The starting design is an 82-residue helical minibinder against a cold shock domain-containing protein from a Chloroflexota bacterium.

Target: MAKVSDRYLTCRTCGNTFLYTVRAQRADRLAQRPQPAQCPGCLALDTLTVRHAGTLTRYNRSRGFGFIRDDDGQTVFVHASELGARRGMAPTMGTRLTYYVEQSERGPRACGVRPEEH

Starting binder: SAEMADLKAEARYIATNYGPDAIFPSIDELVSEYAEDPEASRRRIREVLQEEYGDDESEETIERLLDFVMEVVKEEYEYQNQ

Folding the sequences together gives this model.
């Protein structure tokens, strides 16, 4: 029987030790996310320096969320507020977007979302 | 396929999401219902997906979402019972 407990991890960027809680471990397992390789600070900095592009491919208008197919092949969650959509109104499917990807309690999500410039 | 990967990601999100805007109550409740009667669990989840997506998605897409949601529920059930 495996024991689940809070763990300390070492950031591969800065070398600092950071806490990896049971709650975070469960959230990562449920979302099929890998164990974090960077502390929150270094991850936040990388988020600010890397801008992604992708295509809006799914949207649930009653609940106000959708999914972006990132150009690197990953699927990224997006909340309706990032798309300027009101509840009950759908954004245009197939729209090209640029964004940052941040980690959240429920997995990677797009923020700072803008239409891709021509 | 990229379309199937998108549906898998959505299914995982909706199966594990919680709170006032969630489609399902919680993954723990879905697992509990699955443990009691997997076929009844599937029927109830299908009904929720039909209500939620029926205006916007084909029956084929809804069945694919259902299959992927059931995969997530079964996966968690097996994890909790190891």
């Amino acid at each position: 029987m495996a024991k689940v407990s809070d763990r300390y991890l070492t950031c591969r960027t800065c070398g600092n030790t950071f806490l990896y809680t049971v709650r975070a471990q469960r959230a990562d397992r449920l979302a099929q996310r890998p164990q974090p390789a960077q502390c929150p600070g270094c991850l936040a900095l990388d988020t600010l320096t890397v801008r992604h592009a992708g295509t809006l491919t799914r949207y649930n208008r009653s609940r106000g969320f959708g999914f972006i197919r990132d150009d690197d092949g990953q699927t990224v969650f997006v909340h309706a507020s990032e798309l300027g959509a009101r509840r009950g109104m759908a954004p245009t499917m197939g729209t090209r977007l640029t964004y940052y990807v941040e980690q959240s309690e429920r997995g990677p999500r797009a923020c700072g979302v803008r239409p891709e410039e021509h | 396929s990229a379309e199937m990967a998108d549906l898998k990601a959505e299914a995982r999100y909706i199966a594990t999401n919680y709170g006032p805007d969630a489609i399902f109550p919680s993954i723990d409740e879905l697992v509990s219902e699955y443990a009691e009667d997997p076929e009844a669990s599937r029927r109830r989840i299908r009904e929720v997906l039909q209500e939620e997506y029926g205006d916007d998605e084909s029956e084929e897409t809804i069945e694919r979402l259902l299959d992927f949601v059931m995969e997530v529920v079964k996966e968690e059930y097996e994890y909790q019972n190891q």

Nothing here rests on a measurement: the structures and the effects of the mutations are all predicted.

Binder helix 1 lies across the target's strands, with Y13 against target F65, F67 and F77. Acidic binder residues pair with target R26, R29, R58, R61, R63 and R69, while T16 and E76 rest against L30 in a target helix. Each mutant is built on and compared with the baseline, meaning the best design so far. Residues belong to the binder unless marked as the target's.

## A2→D

If the binder takes on A2→D, its engagement with the target will likely be preserved. This helix 1 position hydrogen-bonds to target R69 through its backbone, which either residue can do. The new carboxylate forms no salt bridge, and an added contact between Y79 and target M1 brings no evident benefit. A2 stays.

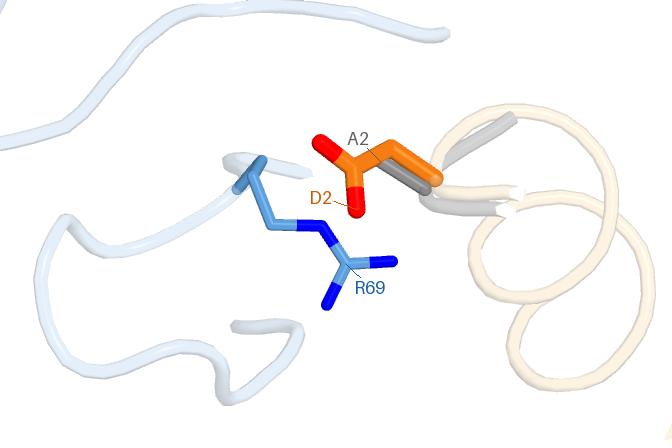
A2→D beside target R69, with the old side chain in gray, the new one in orange and target residues in blue. Throughout, dashed lines are the polar contacts of just the one model drawn; some don't hold up in repeat predictions, and the text doesn't count them.

## E75→Q

Note on E75→Q: it is predicted to weaken affinity. Glutamate and glutamine alike only graze target Q32 from helix 4, so the contacts don't explain the loss. Giving up a negative charge near an arginine-rich surface may matter.

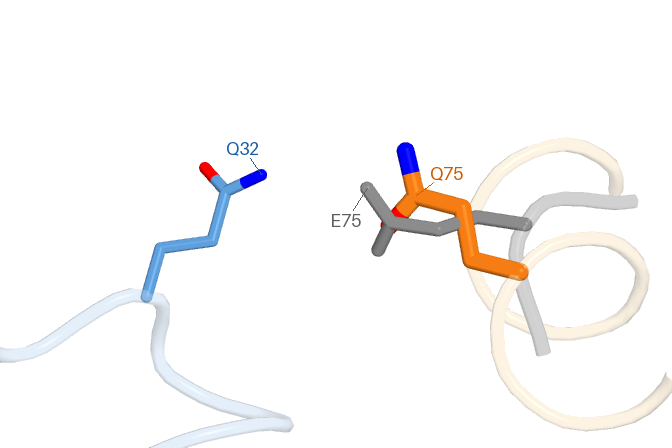
E75→Q near target Q32.

## Y13→I

Flagging Y13→I: predicted tighter than the baseline. Isoleucine keeps target F67, gives up target F65 and F77, and reaches target T75. Nearby, I14 now meets target F67, D21 meets target F77, and E10 hydrogen-bonds to target T57. A compact, nonpolar side chain may let its neighbors settle against the sheet. This mutant becomes the baseline.

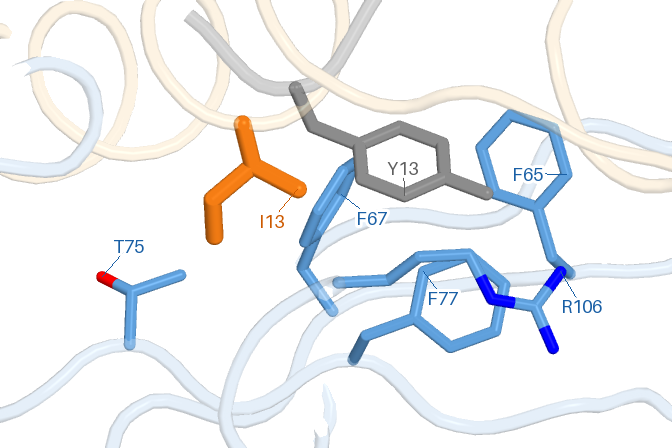
Y13→I among target F65, F67, T75, F77 and R106.

## E10→F

Once E10→F is made, the modelled interaction is badly undermined. The ring still lies against target R58 and F67, but cannot replace glutamate's salt bridge to that arginine or its hydrogen bond to target T57. A9, Y18 and D21 also lose contacts. Packing alone seems insufficient at this helix 1 position.

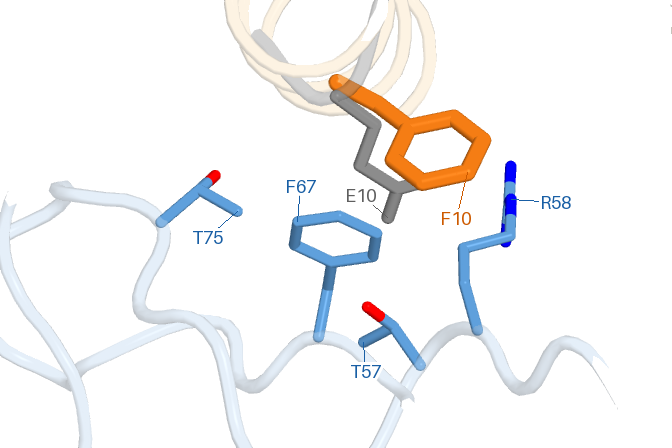
E10→F with target T57, R58, F67 and T75.

## T61→H

Change: T61→H. Expected effect on the binder's hold: looser. Both side chains sit in helix 4, just within reach of target R58. E57 stops packing against that arginine, while Q82 picks up target M1. The bulkier histidine may disturb the arrangement around target R58.

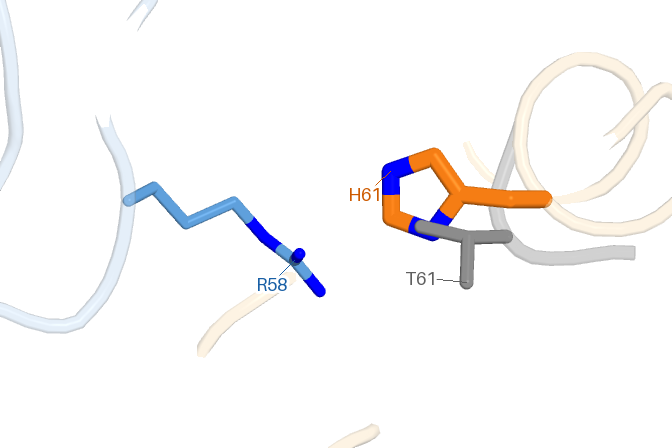
T61→H near target R58.

## I13→W

With I13→W, engagement with the target is predicted to be enhanced. Isoleucine touches target F67 and T75, whereas tryptophan spans target F65, F67 and F77. Its broad indole plausibly covers this aromatic patch better than either isoleucine or tyrosine, even though E10's hydrogen bond to target T57 and some packing by I14 and E57 disappear. W13 is carried forward.

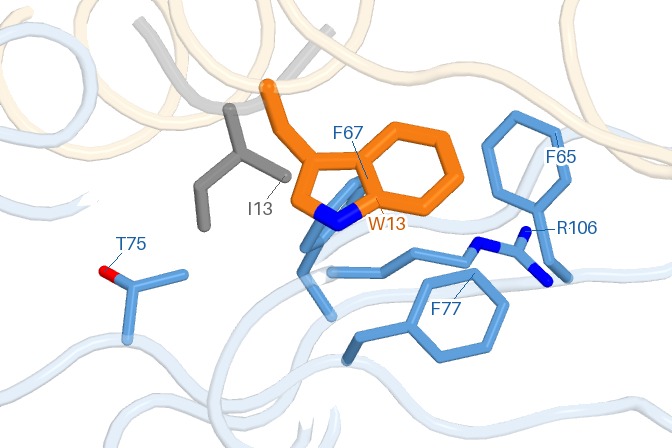
I13→W among target F65, F67, T75, F77 and R106.

## I27→T

Note on I27→T: it sharply weakens computed affinity. In helix 2, isoleucine rests against target L30, while the smaller, polar threonine only brushes target R26 and L30. Contacts shift elsewhere too: D21 moves from target F77 to target R106, and E52 trades a hydrogen bond with target S62 for one with target N60. In this background, the lost packing may unsettle the fit.

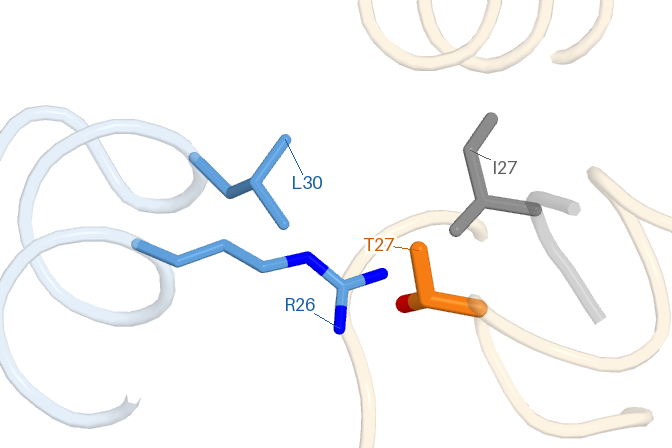
I27→T beside target R26 and L30.

## E76→A

Flagging E76→A: predicted far looser than the baseline. From helix 4, glutamate forms salt bridges with target R26 and R29 and leans on target L30. Alanine has neither the charge nor the reach, a plausible cause, although this mutant cannot be placed reliably on the target.

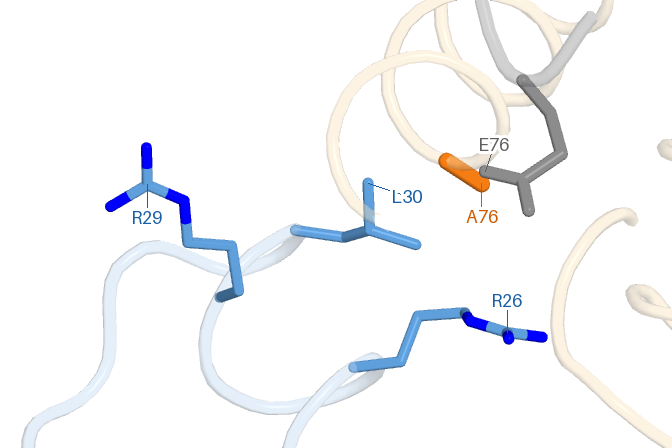
E76→A with target R26, R29 and L30.

## L7→D + Y53→I + L65→R

Once L7→D + Y53→I + L65→R is made, the predicted interaction is severely undermined. In the baseline, L7 in helix 1 lies against target R58, Y53 in helix 3 meets target N60, and L65 in helix 4 skims target R58. No dependable binding mode emerges afterward. Charging two leucine positions could damage the binder's own packing, but no single mutation can be blamed.

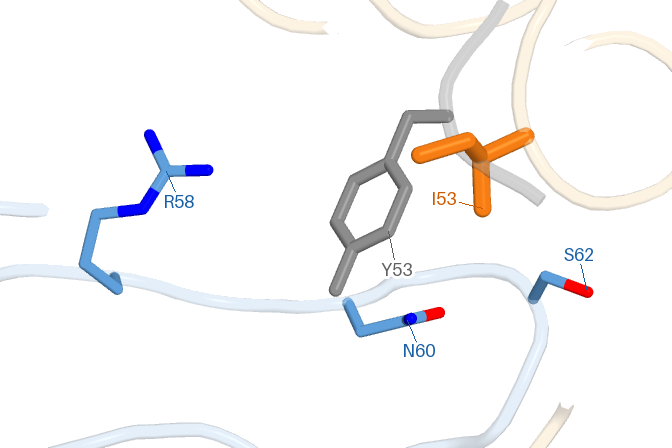
Y53→I, with the mutant laid onto the earlier design's pose, near target R58, N60 and S62.

## I23→T

Change: I23→T. Expected effect on the hold: much looser. This loop isoleucine packs against target R63, while threonine finds no lasting partner. N17 and G19 gain contacts around target R106, but W13 loses target F65 and D21 loses target F77. Nonpolar bulk here probably helps position the loop beside the aromatic patch.

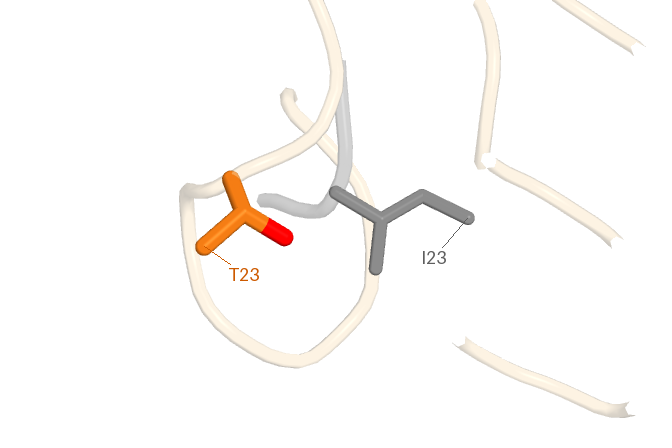
I23→T, with the old binder laid onto the new pose and no target residue close enough to draw.

## D28→T

If the binder takes on D28→T, its engagement is expected to be impaired. Aspartate in helix 2 forms a salt bridge with target R26, which neutral threonine hardly reaches. E76 loses its bridge to the same arginine, suggesting that the two acids hold it in place together.

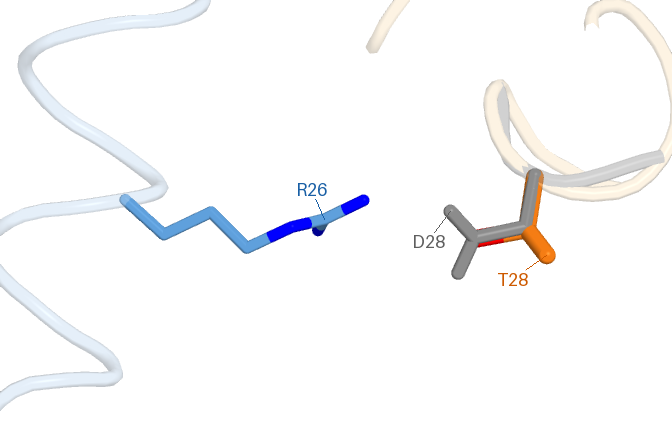
D28→T beside target R26.

## Y79→R

Note on Y79→R: it greatly weakens predicted affinity. Tyrosine in helix 4 lies against target R29. Arginine keeps that contact but brings two positive charges close together, so repulsion and loss of the aromatic face may both contribute.

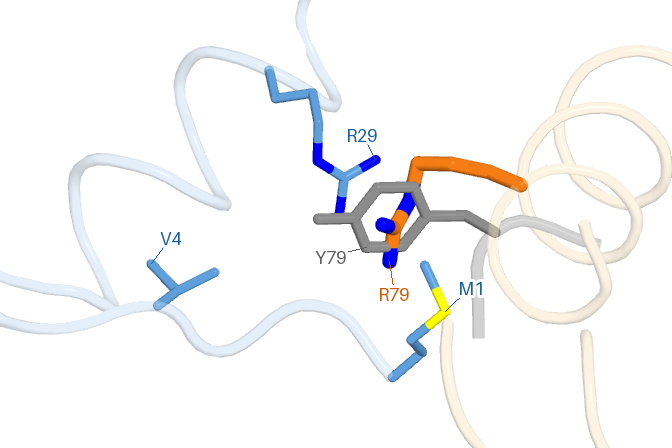
Y79→R with target M1, V4 and R29.

## I27→T + E52→D + E57→D

Flagging I27→T + E52→D + E57→D: computed to be tighter than the baseline. In helix 3, D52 keeps the salt bridge to target R63 and packs against target S62 instead of hydrogen-bonding to it. Loop residue D57 keeps the bridge to target R58, and T27 again gives up close packing with target L30.

These contacts don't explain the gain. Since I27→T alone is strongly unfavorable, the shorter acids presumably compensate for it or alter its effect, though neither is tested separately. All three mutations join W13 in the baseline.

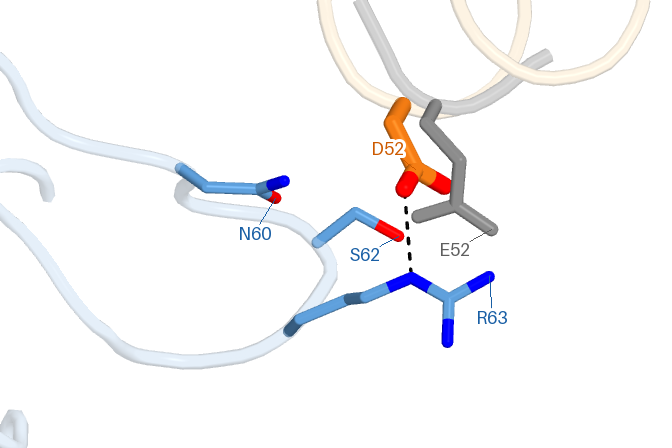
E52→D with target N60, S62 and R63.

## E3→Q + R12→A + D21→N

Once E3→Q + R12→A + D21→N is made, the modelled interaction is undermined. In helix 1, Q3 loses a marginal contact with target R69, and A12 gives up arginine's hydrogen bonds to target Q32 and the target L30 backbone. In the loop, N21 loses the salt bridge to target R109 and the packing against target F77. New hydrogen bonds from D6 to target T57 and T75 apparently don't make up for this, and each mutation's share is unknown.

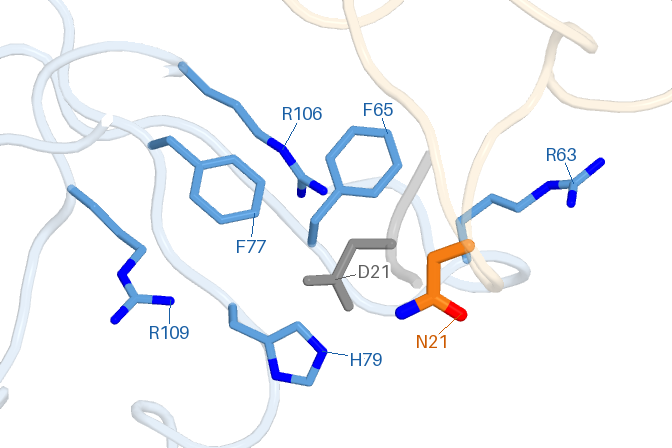
D21→N among target R63, F65, F77, H79, R106 and R109.

## L65→F

Change: L65→F. Predicted effect on the hold: far looser. Leucine makes only glancing contact with target R58, and the mutant has no trustworthy docked arrangement. Direct contacts explain little here; the larger ring may disrupt packing between the binder's helices.

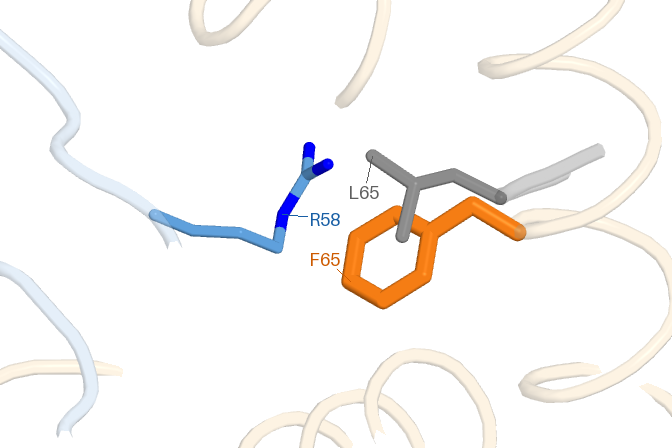
L65→F near target R58.

## Y79→A

With Y79→A, engagement is expected to be heavily impaired. Alanine loses the ring's contact with target R29. Farther away, E10, W13 and D21 lose packing with target R58, F65 and F77 respectively, although D6 gains hydrogen bonds. Since both alanine and arginine fare badly, the tyrosine itself seems to matter, beyond simply avoiding a positive charge.

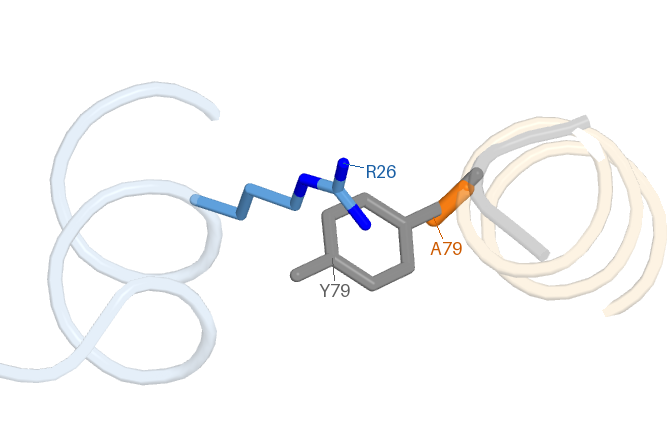
Y79→A, with the old binder laid onto the new pose and target R26 drawn.

## R12→K + W13→F + V48→A

Note on R12→K + W13→F + V48→A: it strongly weakens computed affinity. K12 keeps the hydrogen bond to the target L30 backbone but loses target A31 and Q32. F13 retains target F67 and F77 but not F65, and A48 in helix 3 loses a faint contact with target R63. D21's bridge to target R109 also goes. Reduced reach at several sites is a plausible cause, but the effects can't be separated.

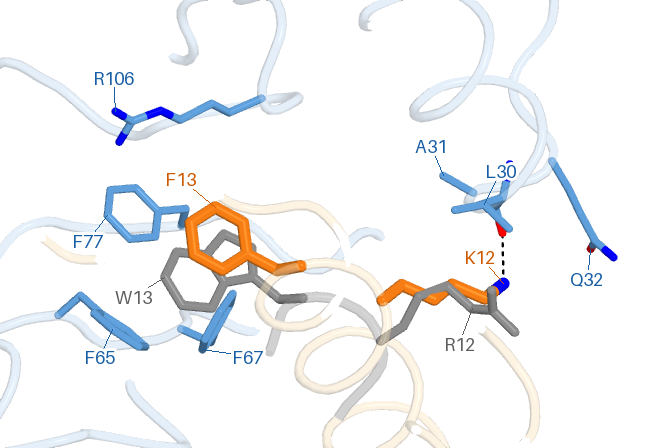
W13→F and R12→K with target L30, A31, Q32, F65, F67, F77 and R106.

## The final design and what the target wants

The best design carries Y13→W + I27→T + E52→D + E57→D and is predicted to bind far better than the start, with a confidently modelled interface.

Final binder: SAEMADLKAEARWIATNYGPDAIFPSTDELVSEYAEDPEASRRRIREVLQEDYGDDDSEETIERLLDFVMEVVKEEYEYQNQ

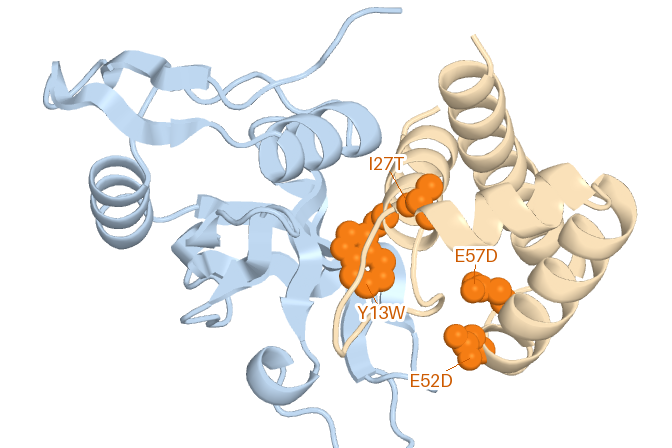
The whole final complex, with the target in pale blue, the binder in pale orange and side chains that differ from the start as orange spheres.

The predictions favor a broad hydrophobic side chain at binder position 13, over target F65, F67 and F77. Tryptophan does best, but isoleucine beats tyrosine, so aromaticity alone isn't the rule.

Around that patch, they favor acids facing the target's arginines: E10 at target R58, D28 at target R26, and E76 at target R26 and R29. Aspartates at 52 and 57, facing target R63 and R58, are favored as a set with T27. Arginines also offer packing surface, which appears to suit I23 against target R63 and Y79 against target R29. R12 and D21 look worth keeping, though that evidence comes only from combined mutations.

The predictions disfavor neutralizing interface acids, putting a positive charge beside target R29, shrinking I23 or Y79, and making I27→T alone. They also argue for care at T61, L65 and E75, where mutations cost predicted affinity even though these residues scarcely meet the target.